# Designing a minibinder against a 4Fe-4S dicluster protein

A phenylalanine on a short helix is the landmark of this site on the 4Fe-4S dicluster domain-containing protein from a candidate division NC10 bacterium. Around it lie other hydrophobic side chains, cysteine-bearing loops and a few charged residues. Structures and outcomes alike are computer predictions here, with no assay behind them.

Target sequence: MAATTVTKLRTREEVIEQARAATKSYVSAAVTIQINDAWCKGCAICVAFCPKDVLKMNRMDKVEVKALEACTKCLRCEQLCPDFAIVVFGEPGKSKG

Starting binder, a helical minibinder of 85 residues: PSMAEYERYRAELMVSFAKEDHPNYSDDQIRDYIVSLMEKSLRRYLKNNPDKANKLISEIKAIAKNLDSAKAAFRRYLRIRRQLQ

Predicted starting complex, target first:
Amino acid sequence: MAATTVTKLRTREEVIEQARAATKSYVSAAVTIQINDAWCKGCAICVAFCPKDVLKMNRMDKVEVKALEACTKCLRCEQLCPDFAIVVFGEPGKSKG
Amino acid sequence: PSMAEYERYRAELMVSFAKEDHPNYSDDQIRDYIVSLMEKSLRRYLKNNPDKANKLISEIKAIAKNLDSAKAAFRRYLRIRRQLQ
């Protein structure tokens, strides 16, 4: 067991910057989907449960948006993601976490 | 809510969504579907350690003898995922 894999402590600023850099945003007038590639572990649960086939797994085993216009904001993907890597919201400027 | 409460909530949601998507599935078919998702997830995440993936998948399948226990299996799967880096 490599317990030392958790000893590389990052500062708060480094964690925030890495999350921003890893976040992909897919934006339309009706919906925004944000995906954190650093957190996504490729389980594909969100793809399996999306009723409108908005999501796919890419070659790097990360989820990405393939059909944003089909999203109905059902929130299944956000609610099911084990790693909290995908967030869906419908209004620009909704920034409170 | 505690992590355990969140895990329970998410397990209930997953079953509910699976039933919505497969209204003609029996409870055993829903159980099998959910188990297949967990199996695929573990094999994908542990593609470089297939023996560990097989061991964990066997554990999940041993728990998931019916739909109710499949929810418990999913909660176990969530805990396994947290321990994997």
């Amino acid at each position: 067991m490599a317990a030392t894999t958790v000893t590389k402590l990052r500062t708060r600023e480094e964690v925030i910057e890495q999350a921003r850099a890893a976040t992909k945003s897919y934006v339309s007038a009706a919906v925004t989907i944000q995906i954190n590639d650093a957190w996504c572990k490729g389980c594909a649960i969100c793809v399996a449960f999306c009723p409108k086939d908005v999501l796919k797994m890419n070659r790097m085993d990360k989820v990405e948006v393939k059909a944003l216009e089909a999203c109905t904001k059902c929130l299944r993907c956000e609610q099911l993601c084990p790693d909290f890597a995908i967030v869906v919201f419908g209004e620009p400027g909704k920034s409170k976490g | 809510p505690s992590m355990a409460e969140y895990e329970r909530y998410r397990a209930e949601l997953m079953v509910s969504f699976a039933k919505e998507d497969h209204p003609n599935y029996s409870d055993d078919q829903i159980r099998d579907y959910i188990v297949s998702l967990m199996e695929k997830s573990l094999r994908r995440y542990l593609k470089n350690n297939p023996d560990k993936a097989n061991k964990l998948i066997s554990e999940i399948k041993a728990i998931a003898k019916n739909l109710d226990s499949a929810k418990a299996a999913f909660r176990r799967y969530l805990r396994i995922r947290r321990q994997l880096q």

In the starting model, binder helix 1 lay across the target's Phe49, Arg76, Gln79 and Leu80. Helix 2 ran from Phe49 toward the target loop around Gly42 and Cys43, and helix 4 met the target's Ile45, Pro82 and Asp83. Each variant was made from the best design so far and compared with it.

## Variant 1: Arg44Ser

Arg44Ser gave a large predicted loss. On binder helix 2, the arginine had rested against the target's Gly42 and donated hydrogen bonds to the backbone of Gly42 and Cys43. With serine, the binder could not be placed reliably, so there were no new contacts to inspect. A side chain this short probably could not reach across to the target loop.

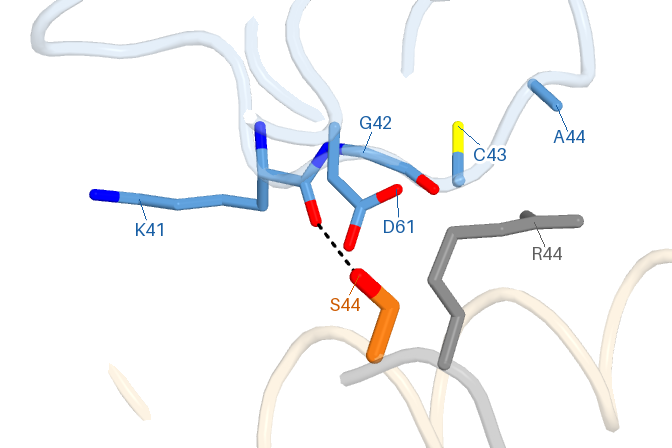
Arg44Ser beside target Gly42, Cys43 and Asp61, with the old side chain gray, the new one orange and target residues blue. Here and below, any dashes link polar atoms that lie close in one sampled model; the text follows the consensus of the predictions, so the two can differ.

## Variant 2: Arg44Met and Leu78Tyr

Together, Arg44Met and Leu78Tyr were expected to hurt. Methionine lay against the target's Gly42 and Asp61 but could not make arginine's hydrogen bonds. On helix 4, Tyr78 kept the leucine's contact with target Pro82 and added a hydrogen bond to the backbone of target Leu80. Either the missing arginine or the bulkier ring could have been responsible. The starting design stayed in place.

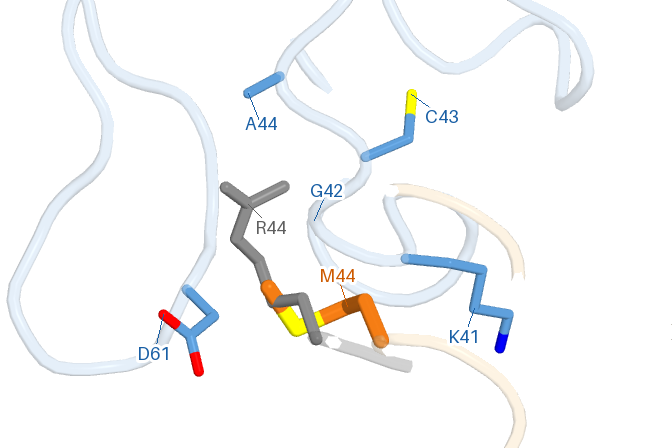
Arg44Met with the target's Lys41 to Ala44 segment and Asp61.

## Variant 3: Asp21Glu

Asp21Glu was expected to make a much weaker binder. The aspartate, on helix 1, had formed a salt bridge with target Arg76, and the glutamate version yielded no trustworthy model of the complex. Both residues are negatively charged, so geometry was the likelier problem. One extra methylene may have carried the carboxylate out of position or crowded its neighbors.

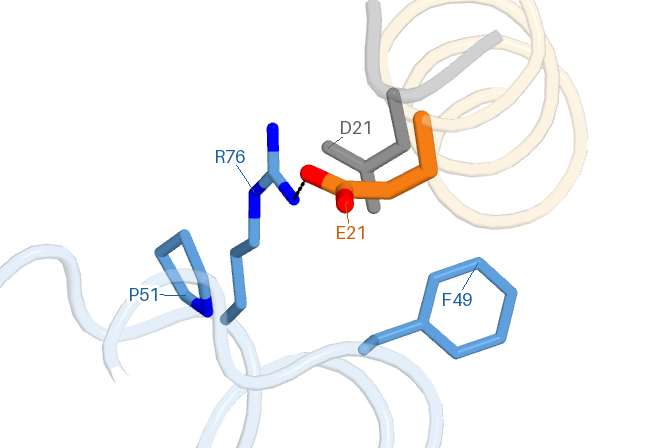
Asp21Glu near target Phe49, Pro51 and Arg76.

## Variant 4: Ser41Arg

A large predicted loss followed Ser41Arg. This small helix 2 residue had sat against target Cys43. The arginine instead reached the target's Ala44 and Met57 and formed a salt bridge with its Asp61.

The surrounding contacts shifted too. Binder Arg44 lost its hold on target Gly42, binder Tyr45 moved from target Lys41 to Asp61, and helix 4 picked up contacts with target Cys43 and Ile45. The long side chain seems to have disturbed a close fit, at a cost the new salt bridge did not repay.

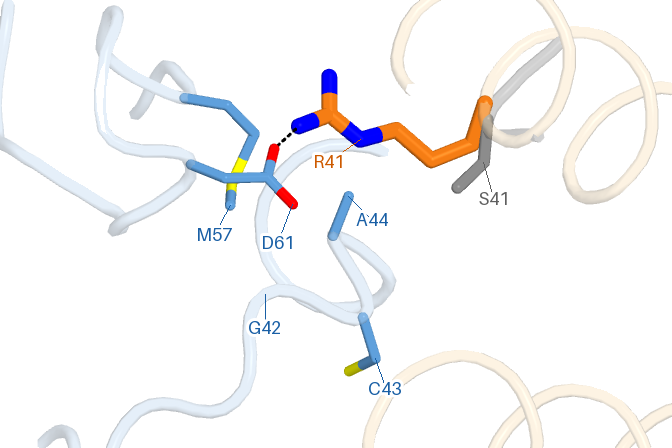
Ser41Arg near target Cys43, Ala44, Met57 and Asp61, with the old binder laid onto the new pose.

## Variant 5: Tyr33Phe

Tyr33Phe produced a predicted gain and became the best design so far. Before and after, this helix 2 ring packed against target Phe49, so the contacts alone did not explain the difference. The substitution removed only a hydroxyl, which had no hydrogen bond to the target. Plausibly a purely nonpolar ring suited these surroundings better, since shielding an unpaired polar group from water is costly.

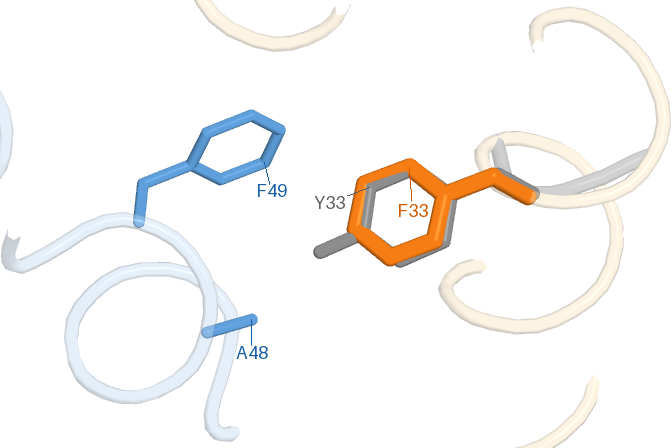
Tyr33Phe beside target Ala48 and Phe49.

## Variant 6: Leu37Phe

Leu37Phe, made on the design carrying Phe33, was expected to hurt badly. One turn farther along helix 2, the leucine had fitted against the target's Ala48 and Phe49. Phenylalanine kept both partners and also touched target Ile45, while binder Arg44 went from resting on target Asp61 to forming a salt bridge with it.

Those additions did not account for a loss. One possibility is that the rigid ring was too large for a space that leucine already filled.

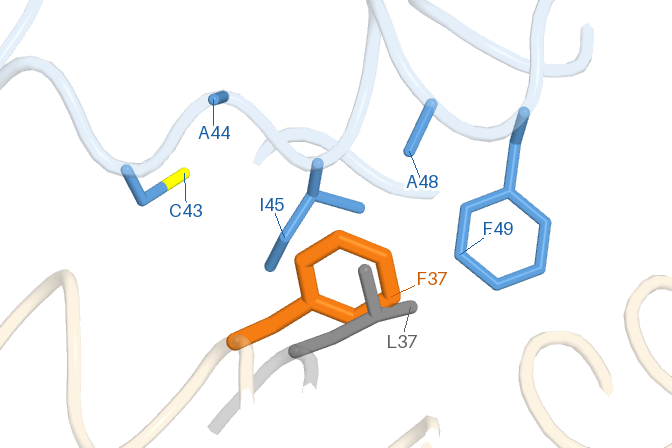
Leu37Phe facing target Ile45, Ala48 and Phe49.

## Variant 7: Ser41Asn and Leu78Arg

Combining Ser41Asn with Leu78Arg led to a large predicted loss. Where serine had simply touched target Cys43, asparagine hydrogen-bonded to the backbone of Gly42 and Cys43. Arg78 retained the leucine's contact with target Pro82 and extended to target Ile45.

Elsewhere, binder Met14 left Ile45, binder Tyr45 again traded target Lys41 for Asp61, and binder Arg44 engaged target Met57 and Asp61. The rearrangement partly resembled that of Ser41Arg, suggesting crowding at binder position 41. However, a charge placed on hydrophobic surface at position 78 could have been just as damaging.

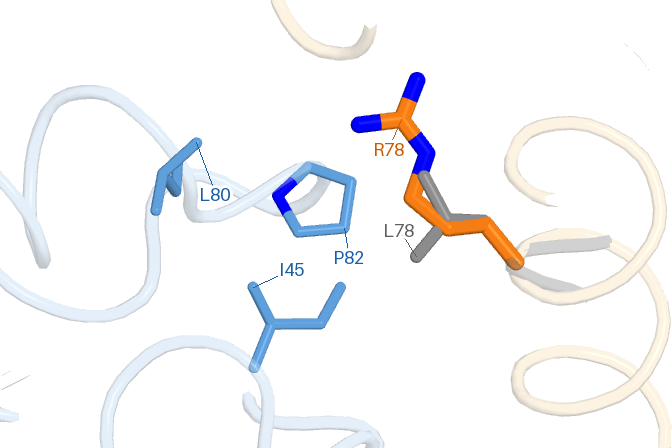
Leu78Arg near target Ile45, Leu80 and Pro82, with the old binder superimposed on the new pose.

## Variant 8: Phe74Arg

With Phe74Arg, the design was expected to be a far weaker binder. The helix 4 phenylalanine had covered target Ile45. Arginine gave up that contact and hydrogen-bonded to the backbone of target Leu80. Binder Arg10 also switched from packing on Leu80 to bonding with its backbone, binder Met14 came into contact with it, and binder Arg44 paired with target Asp61. These gains apparently could not make up for replacing a nonpolar ring with a charge beside the isoleucine.

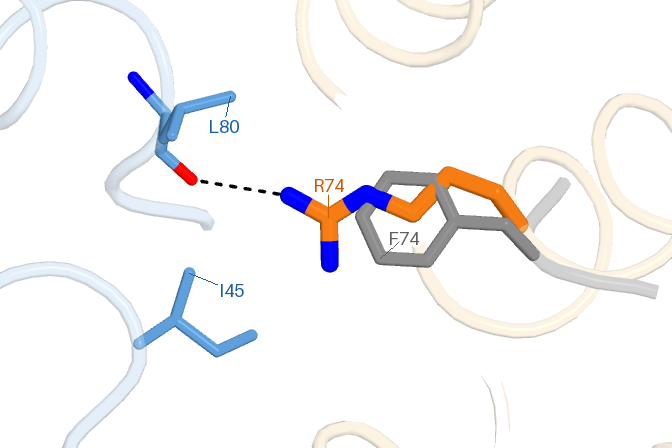
Phe74Arg with target Ile45 and Leu80.

## Variant 9: Phe17Gln and Ala18Ile

Phe17Gln with Ala18Ile was expected to hurt severely. In the middle of helix 1, Phe17 had spanned the target's Phe49, Arg76 and Leu80, with Ala18 tucked against Phe49. The double variant had no dependable binding pose. Glutamine removed a broad aromatic surface, while isoleucine added branched bulk where a methyl group had been enough to reach the target. Either could explain the result.

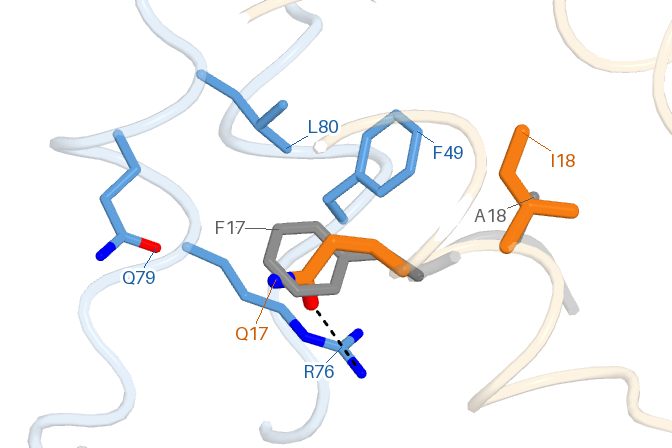
Phe17Gln and Ala18Ile near target Phe49, Arg76, Gln79 and Leu80.

## Variant 10: Tyr6Leu and Tyr77Trp

Tyr6Leu and Tyr77Trp brought a predicted gain, and both were carried forward with Phe33. On helix 4, Tyr77 had only grazed the target's Cys43 and Ile45, whereas tryptophan packed against both and reached target Pro82. On helix 1, Leu6 did not maintain the tyrosine's contact with target Phe84. Binder Arg10 gained a hydrogen bond to the backbone of target Leu80, and binder Arg81 settled against target Lys41.

An indole filling spare room is an appealing explanation, but neither substitution was tested alone, so the credit belonged to the pair.

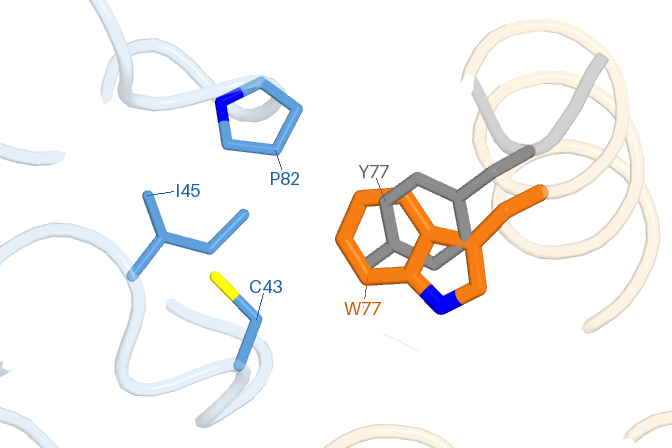
Tyr77Trp facing target Cys43, Ile45 and Pro82.

## Variant 11: Arg44Met

On its own, Arg44Met left predicted binding about the same, and the arginine was retained. Its hydrogen bonds to the backbone of target Gly42 and Cys43 disappeared, but methionine kept the contact with target Asp61 and lay against Gly42.

Set beside the serine result, this suggested that length and packing mattered more than charge here. It also cast suspicion on Leu78Tyr in variant 2, although the binder had changed elsewhere since then.

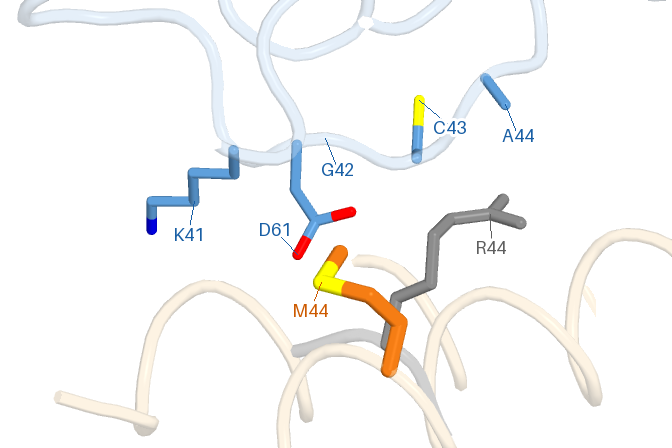
Arg44Met alongside target Gly42, Cys43 and Asp61.

## Variant 12: Met14Trp and Ser41Trp

The pair Met14Trp and Ser41Trp came out as a large predicted loss. Met14, on helix 1, had rested on the target's Ile45 and Phe49, and Ser41 on its Cys43. With both tryptophans present, no convincing complex emerged. Overfilling seemed likely, as with the other enlargements of binder position 41, but the two substitutions could not be judged separately.

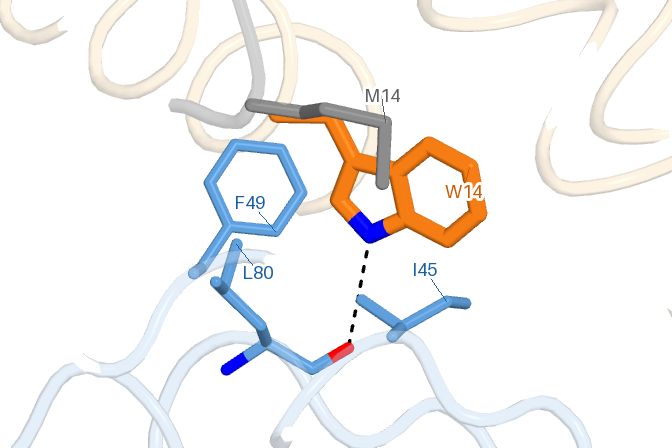
Met14Trp near target Ile45, Phe49 and Leu80.

## Variant 13: Phe17Trp

Phe17Trp made no appreciable predicted difference and was not kept. Tryptophan preserved the phenylalanine's packing on target Phe49, Arg76 and Leu80, and added target Gln79. There appeared to be room for a larger ring on this part of helix 1, but little reward for using it.

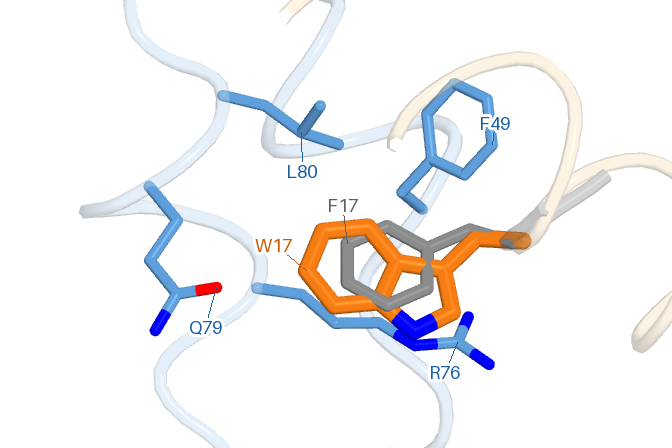
Phe17Trp among target Phe49, Arg76, Gln79 and Leu80.

## Variant 14: Phe17Tyr

Predicted binding also held steady with Phe17Tyr, so phenylalanine stayed. The ring covered the same target residues, Phe49, Arg76 and Leu80, and the new hydroxyl hydrogen-bonded to target Gln79. Unlike the hydroxyl at binder position 33, this one had a partner on the target, which may have offset the cost of taking it out of water. The aromatic face seemed to be what counted.

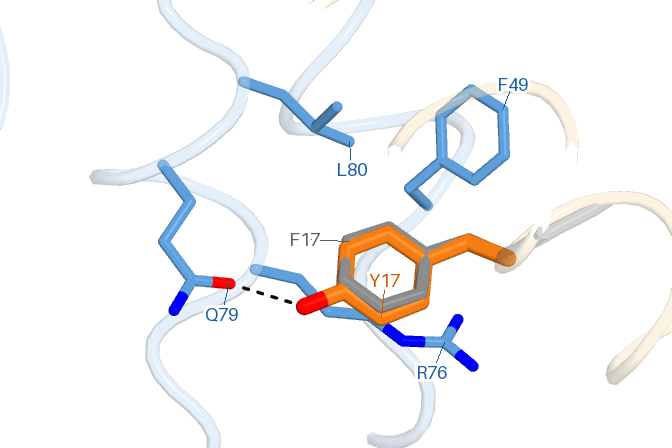
Phe17Tyr with target Phe49, Arg76, Gln79 and Leu80.

## Variant 15: Tyr9Ser and Glu20Asp

Tyr9Ser plus Glu20Asp was predicted to be roughly neutral, and neither was adopted. Both lie on helix 1. Tyr9 had only brushed target Gln79, and serine made no lasting contact. Glu20 had formed a salt bridge with target Arg76, which the shorter aspartate scarcely reached. Unless the two effects canceled, this salt bridge contributed little, in contrast to the sensitive Asp21 next door.

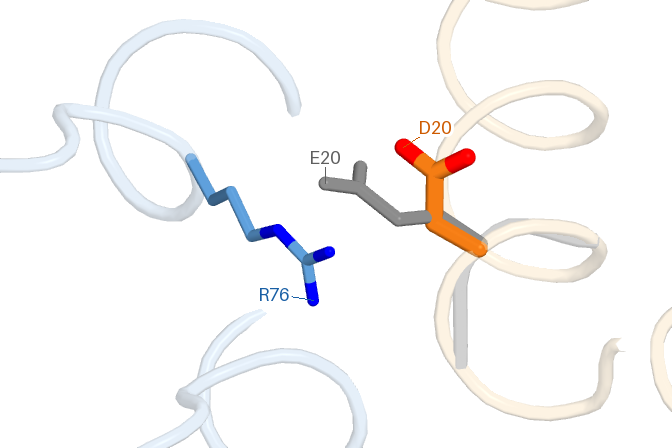
Glu20Asp beside target Arg76.

## Variant 16: Arg81His

Arg81His was expected to make a stronger binder and became the best design so far. Near the end of helix 4, the arginine had packed on target Lys41, shared a backbone hydrogen bond with it and formed a salt bridge with target Asp83. Histidine kept the Lys41 interactions, replaced the salt bridge with a hydrogen bond, and packed against the target's Pro82 and Asp83.

The binder's Arg82 and Leu84 also gained backbone hydrogen bonds with Lys41. Binder Arg10 picked up target Phe84 while losing its contacts with target Pro82 and the Leu80 backbone. The compact ring may have let the end of the helix sit more snugly against the target loops.

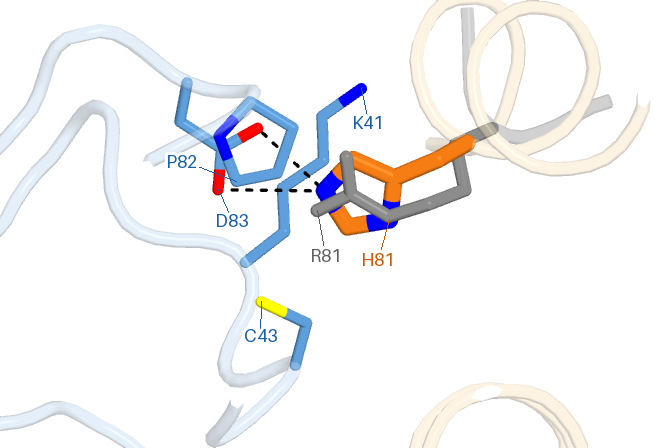
Arg81His near target Lys41, Cys43, Pro82 and Asp83.

## Variant 17: Leu6Lys and Met14Phe

Leu6Lys and Met14Phe resulted in a predicted loss and were dropped. Leu6 had only skimmed target Phe84, and lysine found no stable partner. Phe14 kept the methionine's contacts with target Ile45 and Phe49 and added target Leu80. Meanwhile, binder Phe74 lost Ile45, and binder Arg10 lost its hydrogen bond to the backbone of target Cys81. The stiffer ring may have displaced these neighbors, though a contribution from the lysine could not be excluded.

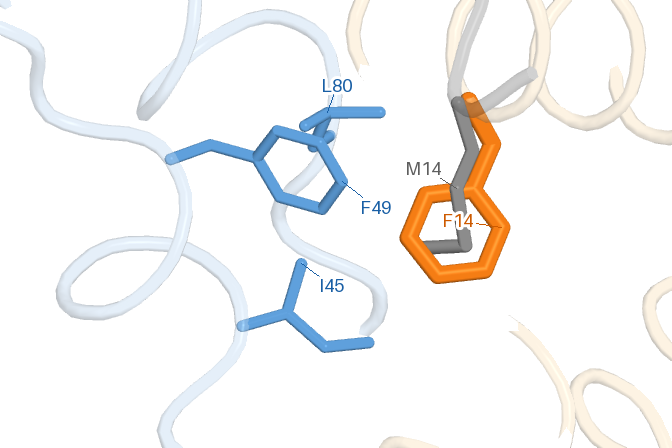
Met14Phe facing target Ile45, Phe49 and Leu80.

## The resulting design

The best design overall was variant 16, carrying Tyr6Leu, Tyr33Phe, Tyr77Trp and Arg81His. It showed a large predicted gain over the starting binder, with a confidently modelled interface.

Final sequence: PSMAELERYRAELMVSFAKEDHPNYSDDQIRDFIVSLMEKSLRRYLKNNPDKANKLISEIKAIAKNLDSAKAAFRRWLRIHRQLQ

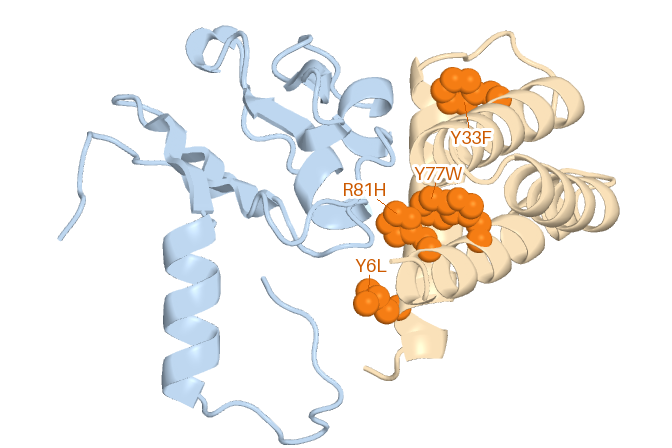
The final complex, with the target pale blue, the binder pale orange and side chains that differ from the start as orange spheres.

## What this target wants from a binder

The predictions favored closely fitted nonpolar cover for the target's Phe49, Ile45 and Pro82. Around Phe49, that meant an aromatic ring at binder position 17, phenylalanine at 33 and leucine at 37, with Met14 and Ala18 alongside. Toward Ile45 and Pro82, it meant Phe74, Leu78 and Trp77, the last supported only together with Leu6.

At the polar edges, the models preferred aspartate at binder position 21 for target Arg76, and histidine at 81 for target Lys41 and Asp83. Facing the target's Gly42 and Cys43, they favored a small serine at 41 and a long side chain, arginine or methionine, at 44.

The predictions argued against enlarging binder positions 21, 37 or 41, cutting 44 down to serine, or putting arginine at 74. Larger residues at 14, 18 and 78 appeared only in losing pairs, so they remained suspect without being individually implicated. Extra hydrogen bonds and salt bridges often accompanied predicted losses, so the models gave little reason to add them at the expense of the existing fit.